# Designing a minibinder for an archaeal MoaD/ThiS family protein

The target was a MoaD/ThiS family protein from Archaea.

Target sequence: MKVKVHYYGLFRDLIGRESEEVVLRDGATAGHIIEEVLSLHPELEGYKESIFISVNHESATTEKVIKESDHISIFPPVGGG

Starting binder: QSWEEIFELADEFYRASPEGRILASLFWAVFAEGNYTIEELVERAKQRFKEAGFENSPVAREFIEALEELARQQ

Predicted structure:
């Protein structure tokens, strides 16, 4: 499945894109999105603990199962810059 | 769609100034705390800006006013 991931703040700066399609297996979770984004953009590894993810405009745990129609956003928390 | 506009607005403030960067980060932190309606999020962000010492900041006021305008368009 393909999901569109939207980047904000520091992550938009480091990645250089507002959004990106990420390819995942069916049944993938929000945690798998974070892993794939880190694989595609190794420069984010130092900020791994500062990655926050929302699914359909709600806070999500890494265990949240993702559907292709879901709206995904990744942004930094306070203090991580 | 309106949530996308709100996040883009926060990113604009993030890029506009050092103070805007702080305020946008506080805004995203408020979003991360829970699953609020747009109206609830704006009110909580306003309180968070106050607690962080930005109660009388023109940049914080501009940010909140823009968020309130987007909330009214919904």
């Amino acid at each position: 499945m393909k999901v569109k991931v939207h980047y904000y703040g520091l992550f938009r700066d480091l990645i250089g894109r507002e959004s990106e399609e990420v390819v995942l297996r069916d049944g993938a979770t929000a945690g798998h999105i974070i892993e794939e984004v880190l694989s595609l953009h190794p420069e984010l590894e130092g900020y791994k603990e500062s990655i926050f993810i929302s699914v359909n405009h709600e806070s999500a745990t890494t265990e949240k199962v993702i559907k292709e129609s879901d709206h995904i956003s990744i942004f930094p928390p306070v203090g991580g810059g | 769609q309106s949530w996308e506009e709100i996040f883009e607005l926060a990113d604009e403030f993030y890029r506009a100034s050092p103070e805007g960067r702080i305020l946008a980060s506080l805004f995203w932190a408020v979003f991360a705390e829970g699953n609020y309606t747009i109206e609830e999020l704006v009110e909580r962000a306003k309180q968070r800006f106050k607690e962080a010492g930005f109660e009388n900041s023109p940049v914080a006021r501009e940010f909140i006013e823009a968020l309130e305008e987007l909330a009214r368009q919904q």

Every structure and every change in binding that we will discuss came from a computational model, and none was measured.

## 1. Q1S, S25N and L26I

With Q1S, S25N and L26I, the binder's predicted grip was tighter than at the start. S1, at the binder's tip, now grazed the target's H57. In helix 2, S25 had rested against the target's V78, whereas N25 only brushed P76, and position 26 made no lasting contact either way. These faint changes offered little explanation, but all three mutations went into the current lead.

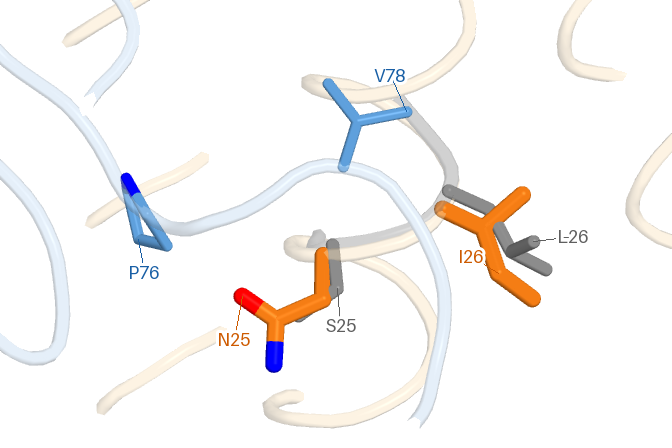
S25N and L26I near target P76 and V78, with old side chains in gray, new ones in orange and target residues in blue. Here and below, any dashes link polar atoms that lie close in one sampled model; the description keeps to bonds found in a majority of the models.

## 2. E4P, E8I and N35D

Predicted binding after E4P, E8I and N35D was far weaker. The model could not place this variant reliably, so we can only look at what was replaced. In helix 1, E4 had leaned on the target's H71 and E8 had formed a salt bridge with its R12, while the loop residue N35 had hydrogen-bonded to the backbone of target S59. Isoleucine cannot form a salt bridge and proline can disturb a helix, so there were several suspects. The current lead stood.

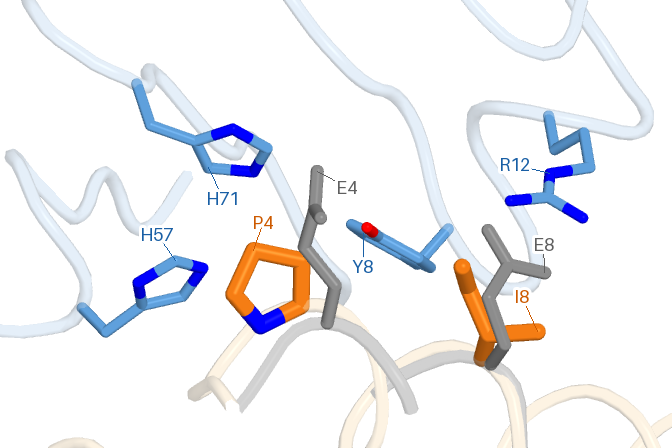
E4P and E8I, laid onto the earlier design's pose, with target Y8, R12, H57 and H71.

## 3. F7L and F31Y

With F7L and F31Y, computed affinity improved. In helix 1, F7 had touched the target's Y8, S73 and F75, and the smaller leucine kept only Y8. Now look at helix 2. F31 had lain against target S54, H57, E58 and F75. Tyrosine let go of E58, kept the rest, and added hydrogen bonds to S54 and H57. A ring with a hydroxyl plausibly suited this partly polar patch, although the two mutations were not separated. Both entered the current lead.

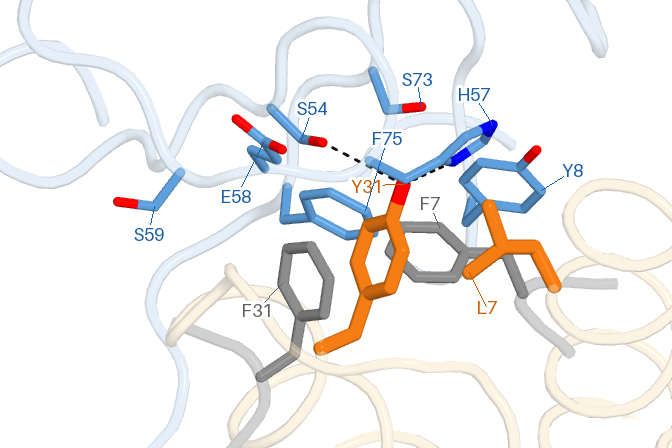
F31Y and F7L with target Y8, S54, H57, S73 and F75.

## 4. E8N

Scoring E8N suggested poorer binding. Here we had a single mutation to interpret. The binder's E8 had packed against the target's Y8 and paired with its R12, despite sitting near the like-charged E18. The shorter, neutral asparagine managed only a hydrogen bond to R12. The salt bridge and packing were apparently worth more than relief from that repulsion, and E8 stayed.

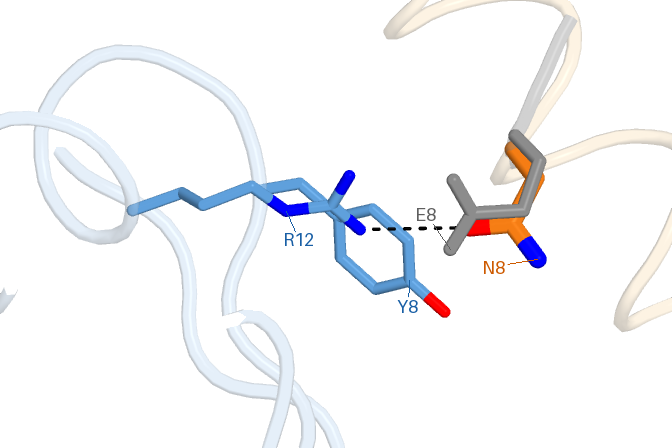
E8N beside target Y8 and R12.

## 5. I22R, W28F and E55A

Given I22R, W28F and E55A, the binder was expected to bind about equally well. Positions 22 and 55 had no persistent contact with the target, before or after. In helix 2, W28 had covered target Y8, G9 and F75, and phenylalanine retained the two aromatic partners. A smaller ring seemed sufficient, but the current lead was unchanged.

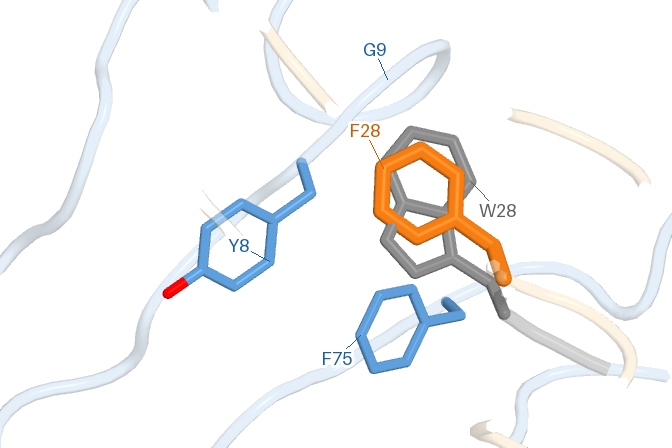
W28F with target Y8, G9 and F75.

## 6. L7M, A29L and Y31L

The predicted grip of the L7M, A29L and Y31L variant was much looser. M7 added the target's F75 to the contact with Y8, and L29, in helix 2, met target V78 just as alanine had. The conspicuous loss was at binder position 31, where leucine gave up the tyrosine's hydrogen bonds and packing and merely skimmed target S59. That was the likeliest cause, and we leave this variant behind.

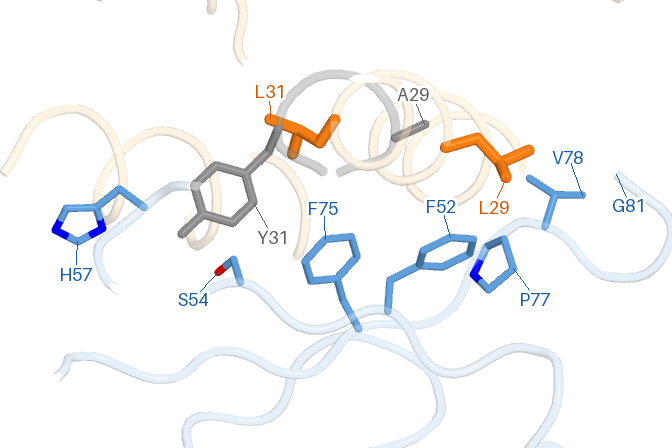
Y31L and A29L with target F52, S54, H57, F75 and V78.

## 7. D11F, Y14M and A32S

Binding after D11F, Y14M and A32S was modelled as far weaker, with no trustworthy placement on the target. In helix 1, D11 had hydrogen-bonded to the backbone of target G9 and formed a salt bridge with R12, while Y14 had hydrogen-bonded to the L10 backbone and to D13. Greasy side chains could hardly reproduce that network. In helix 2, serine also put a polar group where A32 had met target F52. None was kept.

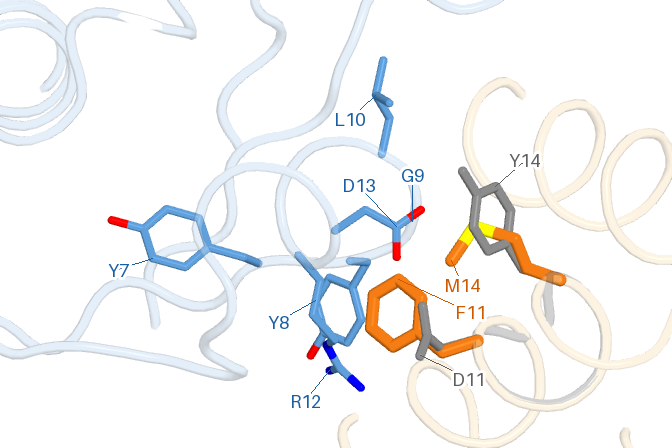
D11F and Y14M, laid onto the earlier design's pose, with target G9, L10, R12 and D13.

## 8. E4D and E8L

With E4D and E8L, predicted affinity fell sharply, and the binding position became uncertain. Aspartate shortened the side chain that had reached the target's H71, and leucine removed a charge that had paired with its R12. That echoed E8N, though E4D may have contributed. The current lead kept both glutamates.

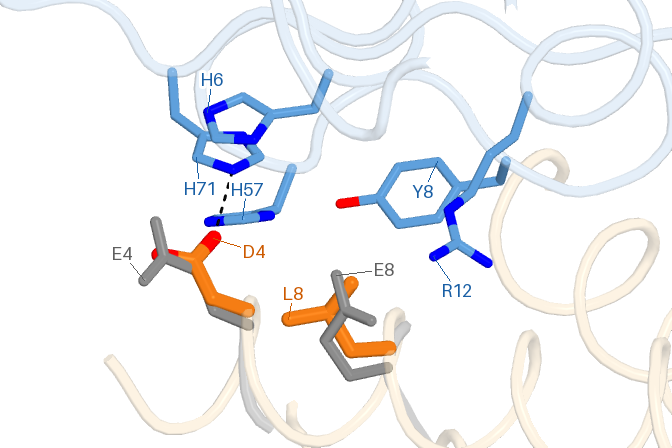
E4D and E8L with target Y8, R12, H57 and H71.

## 9. Y14N, A29V and N35Y

Scoring Y14N, A29V and N35Y suggested much poorer binding, and no dependable complex emerged. Asparagine probably lacked the reach of Y14, whose ring had lain on the target's G9 while it bonded to L10 and D13. Valine brought a branched side chain, less comfortable in a helix, to the position facing target V78. Tyrosine added bulk where N35 had just grazed target E58. All three were dropped.

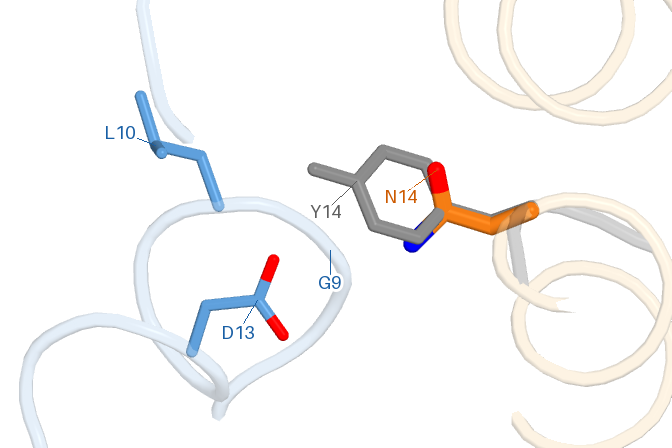
Y14N, laid onto the earlier design's pose, with target G9, L10 and D13.

## 10. E4L, R15E and A29S

With E4L, R15E and A29S, the binder was expected to bind far worse, and the model could not settle on an arrangement. In helix 1, R15 had formed a salt bridge with the target's D13, though it also lay close to the positive R12. Reversing its charge may have turned that attraction into repulsion. But the residues touching target H71 and V78 changed too, so the blame could not be assigned. The current lead held.

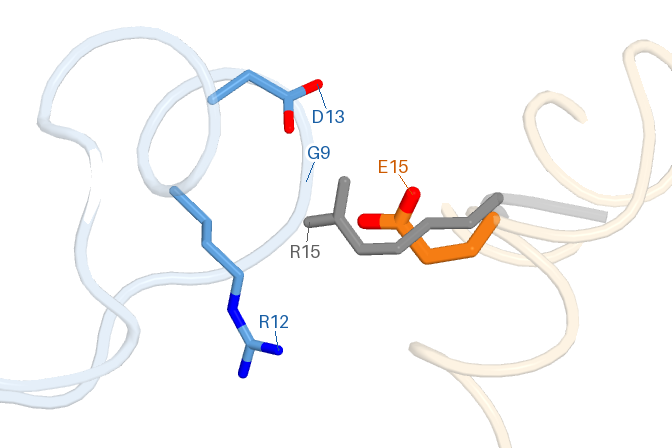
R15E with target G9, R12 and D13.

## 11. E5R, D11N and E33K

The E5R, D11N and E33K variant had a tighter predicted grip. Position 5 stayed clear of the target. N11 kept the hydrogen bond to target G9 but lost the salt bridge to R12, and the binder's R15 lost its bridge to D13 along with its close approach to R12.

So where might the gain have come from? At the end of helix 2, E33 had scarcely reached target S59, whereas K33 packed against F52, presumably through its hydrocarbon stem. The binder's A32 shifted from F52 to F75, and both A32 and G34 made backbone hydrogen bonds to S59. Better seating there may have outweighed the lost bridges. This became the current lead.

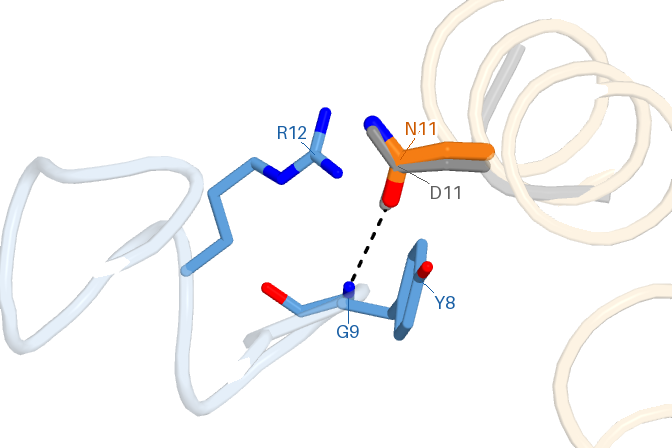
D11N with target Y8, G9 and R12.

## 12. A29L, Y31A and K33D

Computed binding after A29L, Y31A and K33D was far weaker, with no reliable docking. Leucine enlarged the residue facing the target's V78. Alanine removed the ring and hydroxyl that had engaged S54 and H57, and aspartate placed a short, charged group where lysine had lain on F52. Either of those last two changes could have loosened helix 2, and the variant was set aside.

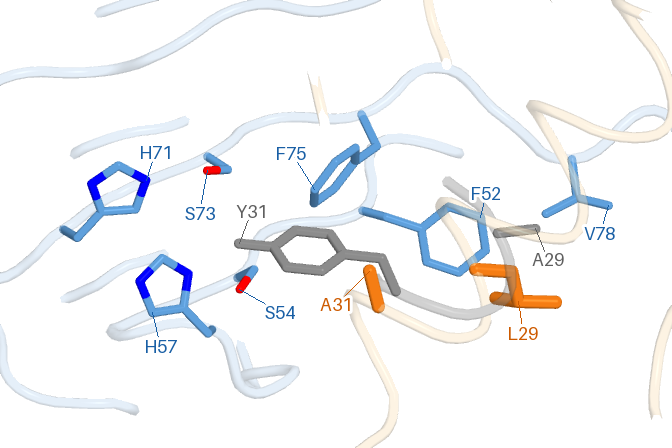
Y31A and A29L with target F52, S54, H57, F75 and V78.

## 13. E8W, A29R and Y31F

With E8W, A29R and Y31F, modelled affinity was greatly reduced, and the binder's placement was doubtful. Tryptophan could not preserve the salt bridge to the target's R12, arginine brought charge toward the nonpolar V78, and phenylalanine lacked a hydroxyl for S54 and H57. Any of these might have mattered, and none was carried forward.

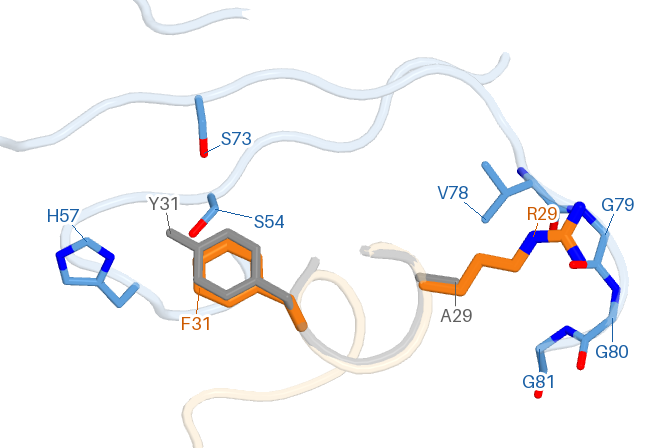
Y31F and A29R, laid onto the earlier design's pose, with target S54, H57 and V78.

## 14. N11E

Scoring N11E suggested better binding. Glutamate kept the asparagine's hydrogen bond to the target's G9 backbone and its packing against R12, and it restored the salt bridge with R12. The binder's R15 also regained its bridge to target D13, while again approaching R12. A negative charge near both arginines may have eased their repulsion. Notice that this mutation came alone, so it earned the credit, and it joined the current lead.

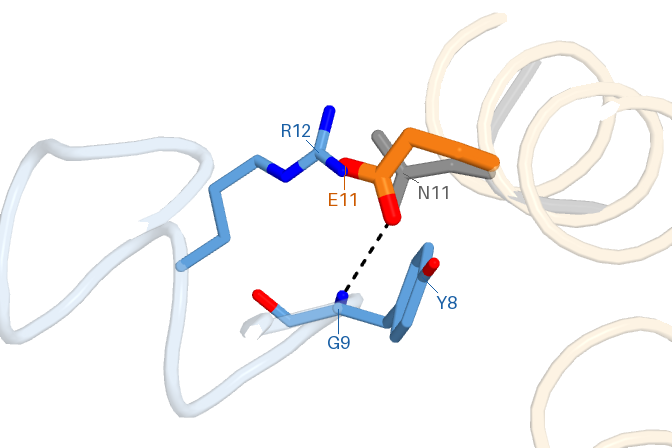
N11E with target Y8, G9 and R12.

## 15. S2A, W28F and A29M

Given S2A, W28F and A29M, the binder was predicted to bind better. Position 2 had no stable contact, and F28 again held the target's Y8 and F75 while releasing G9. A29 had only brushed target V78, but methionine stretched across F52, F75, P77 and V78. The binder's E11 also picked up target Y8, and N25 picked up V78. Since W28F had been part of a neutral variant earlier, a flexible methionine filling this nonpolar patch was the likeliest explanation. All three entered the current lead.

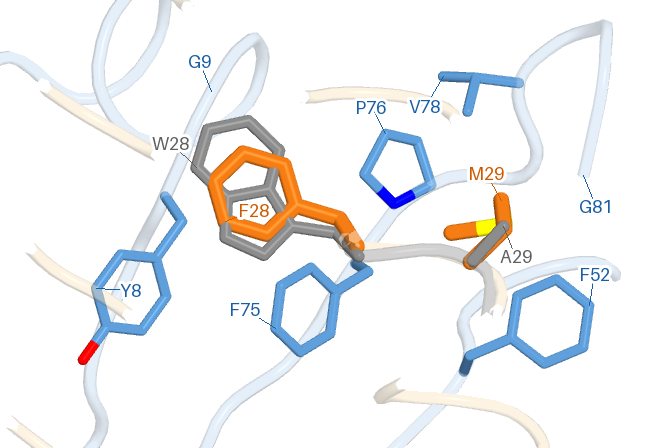
A29M and W28F with target Y8, F52, F75 and V78.

## 16. Y14W, F28W and Y31F

The Y14W, F28W and Y31F variant had a much looser predicted grip. W14 lay against the target's G9, L10 and D13 but lost the tyrosine's hydrogen bonds. F31 likewise kept its packing but lost the bonds to S54 and H57. W28 added contact with target G9 and P76, and smaller contacts came and went elsewhere. Extra aromatic bulk apparently could not make up for the missing hydroxyls, so the current lead remained.

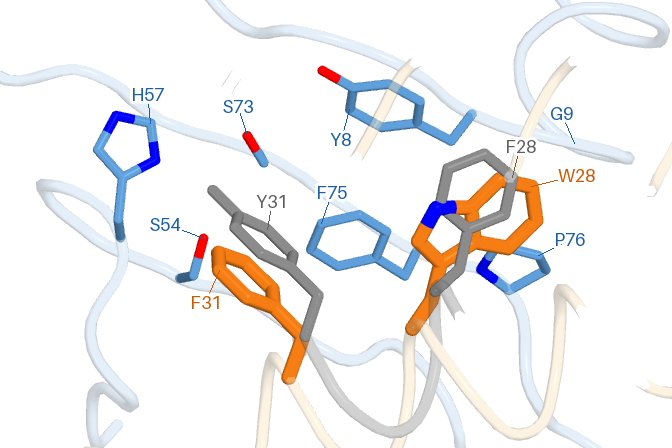
Y31F and F28W with target Y8, G9, S54, H57, F75 and P76.

## The best design and what the target wants

The best design was variant 15, which carried Q1S, S2A, E5R, F7L, D11E, S25N, L26I, W28F, A29M, F31Y and E33K. Its predicted binding was far better than the starting binder's, and its interface was modelled with confidence.

Final binder: SAWERILELAEEFYRASPEGRILANIFFMVYAKGNYTIEELVERAKQRFKEAGFENSPVAREFIEALEELARQQ

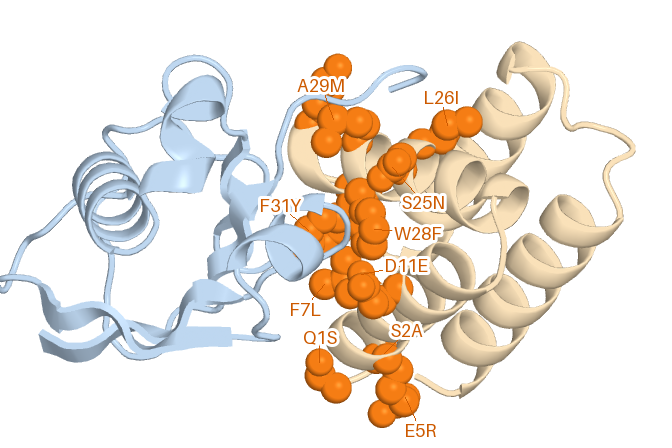
The whole final complex, with the target pale blue, the binder pale orange and side chains that differ from the start as orange spheres.

So what should we take away? On helix 1, the predictions favored glutamates at binder positions 8 and 11, both pairing with the target's R12, and these preferences each had support from a single mutation. They also favored keeping Y14, which bonded to the target's L10 backbone and D13, and more tentatively R15 opposite D13 and E4 against H71.

On helix 2, they favored an aromatic ring at 28 against the target's Y8 and F75, methionine at 29 across F52, F75, P77 and V78, and tyrosine at 31 for S54 and H57. A small A32, a long K33 on target F52, and the following G34 and N35 accompanied a close fit to the S59 backbone.

The predictions argued against removing the charge at binder position 8, putting a greasy ring at 11, or replacing either interface tyrosine. Most of that evidence came from combined mutations, but the pattern was consistent: the model favored nonpolar packing around the target's F75, flanked by well-matched hydrogen bonds and salt bridges.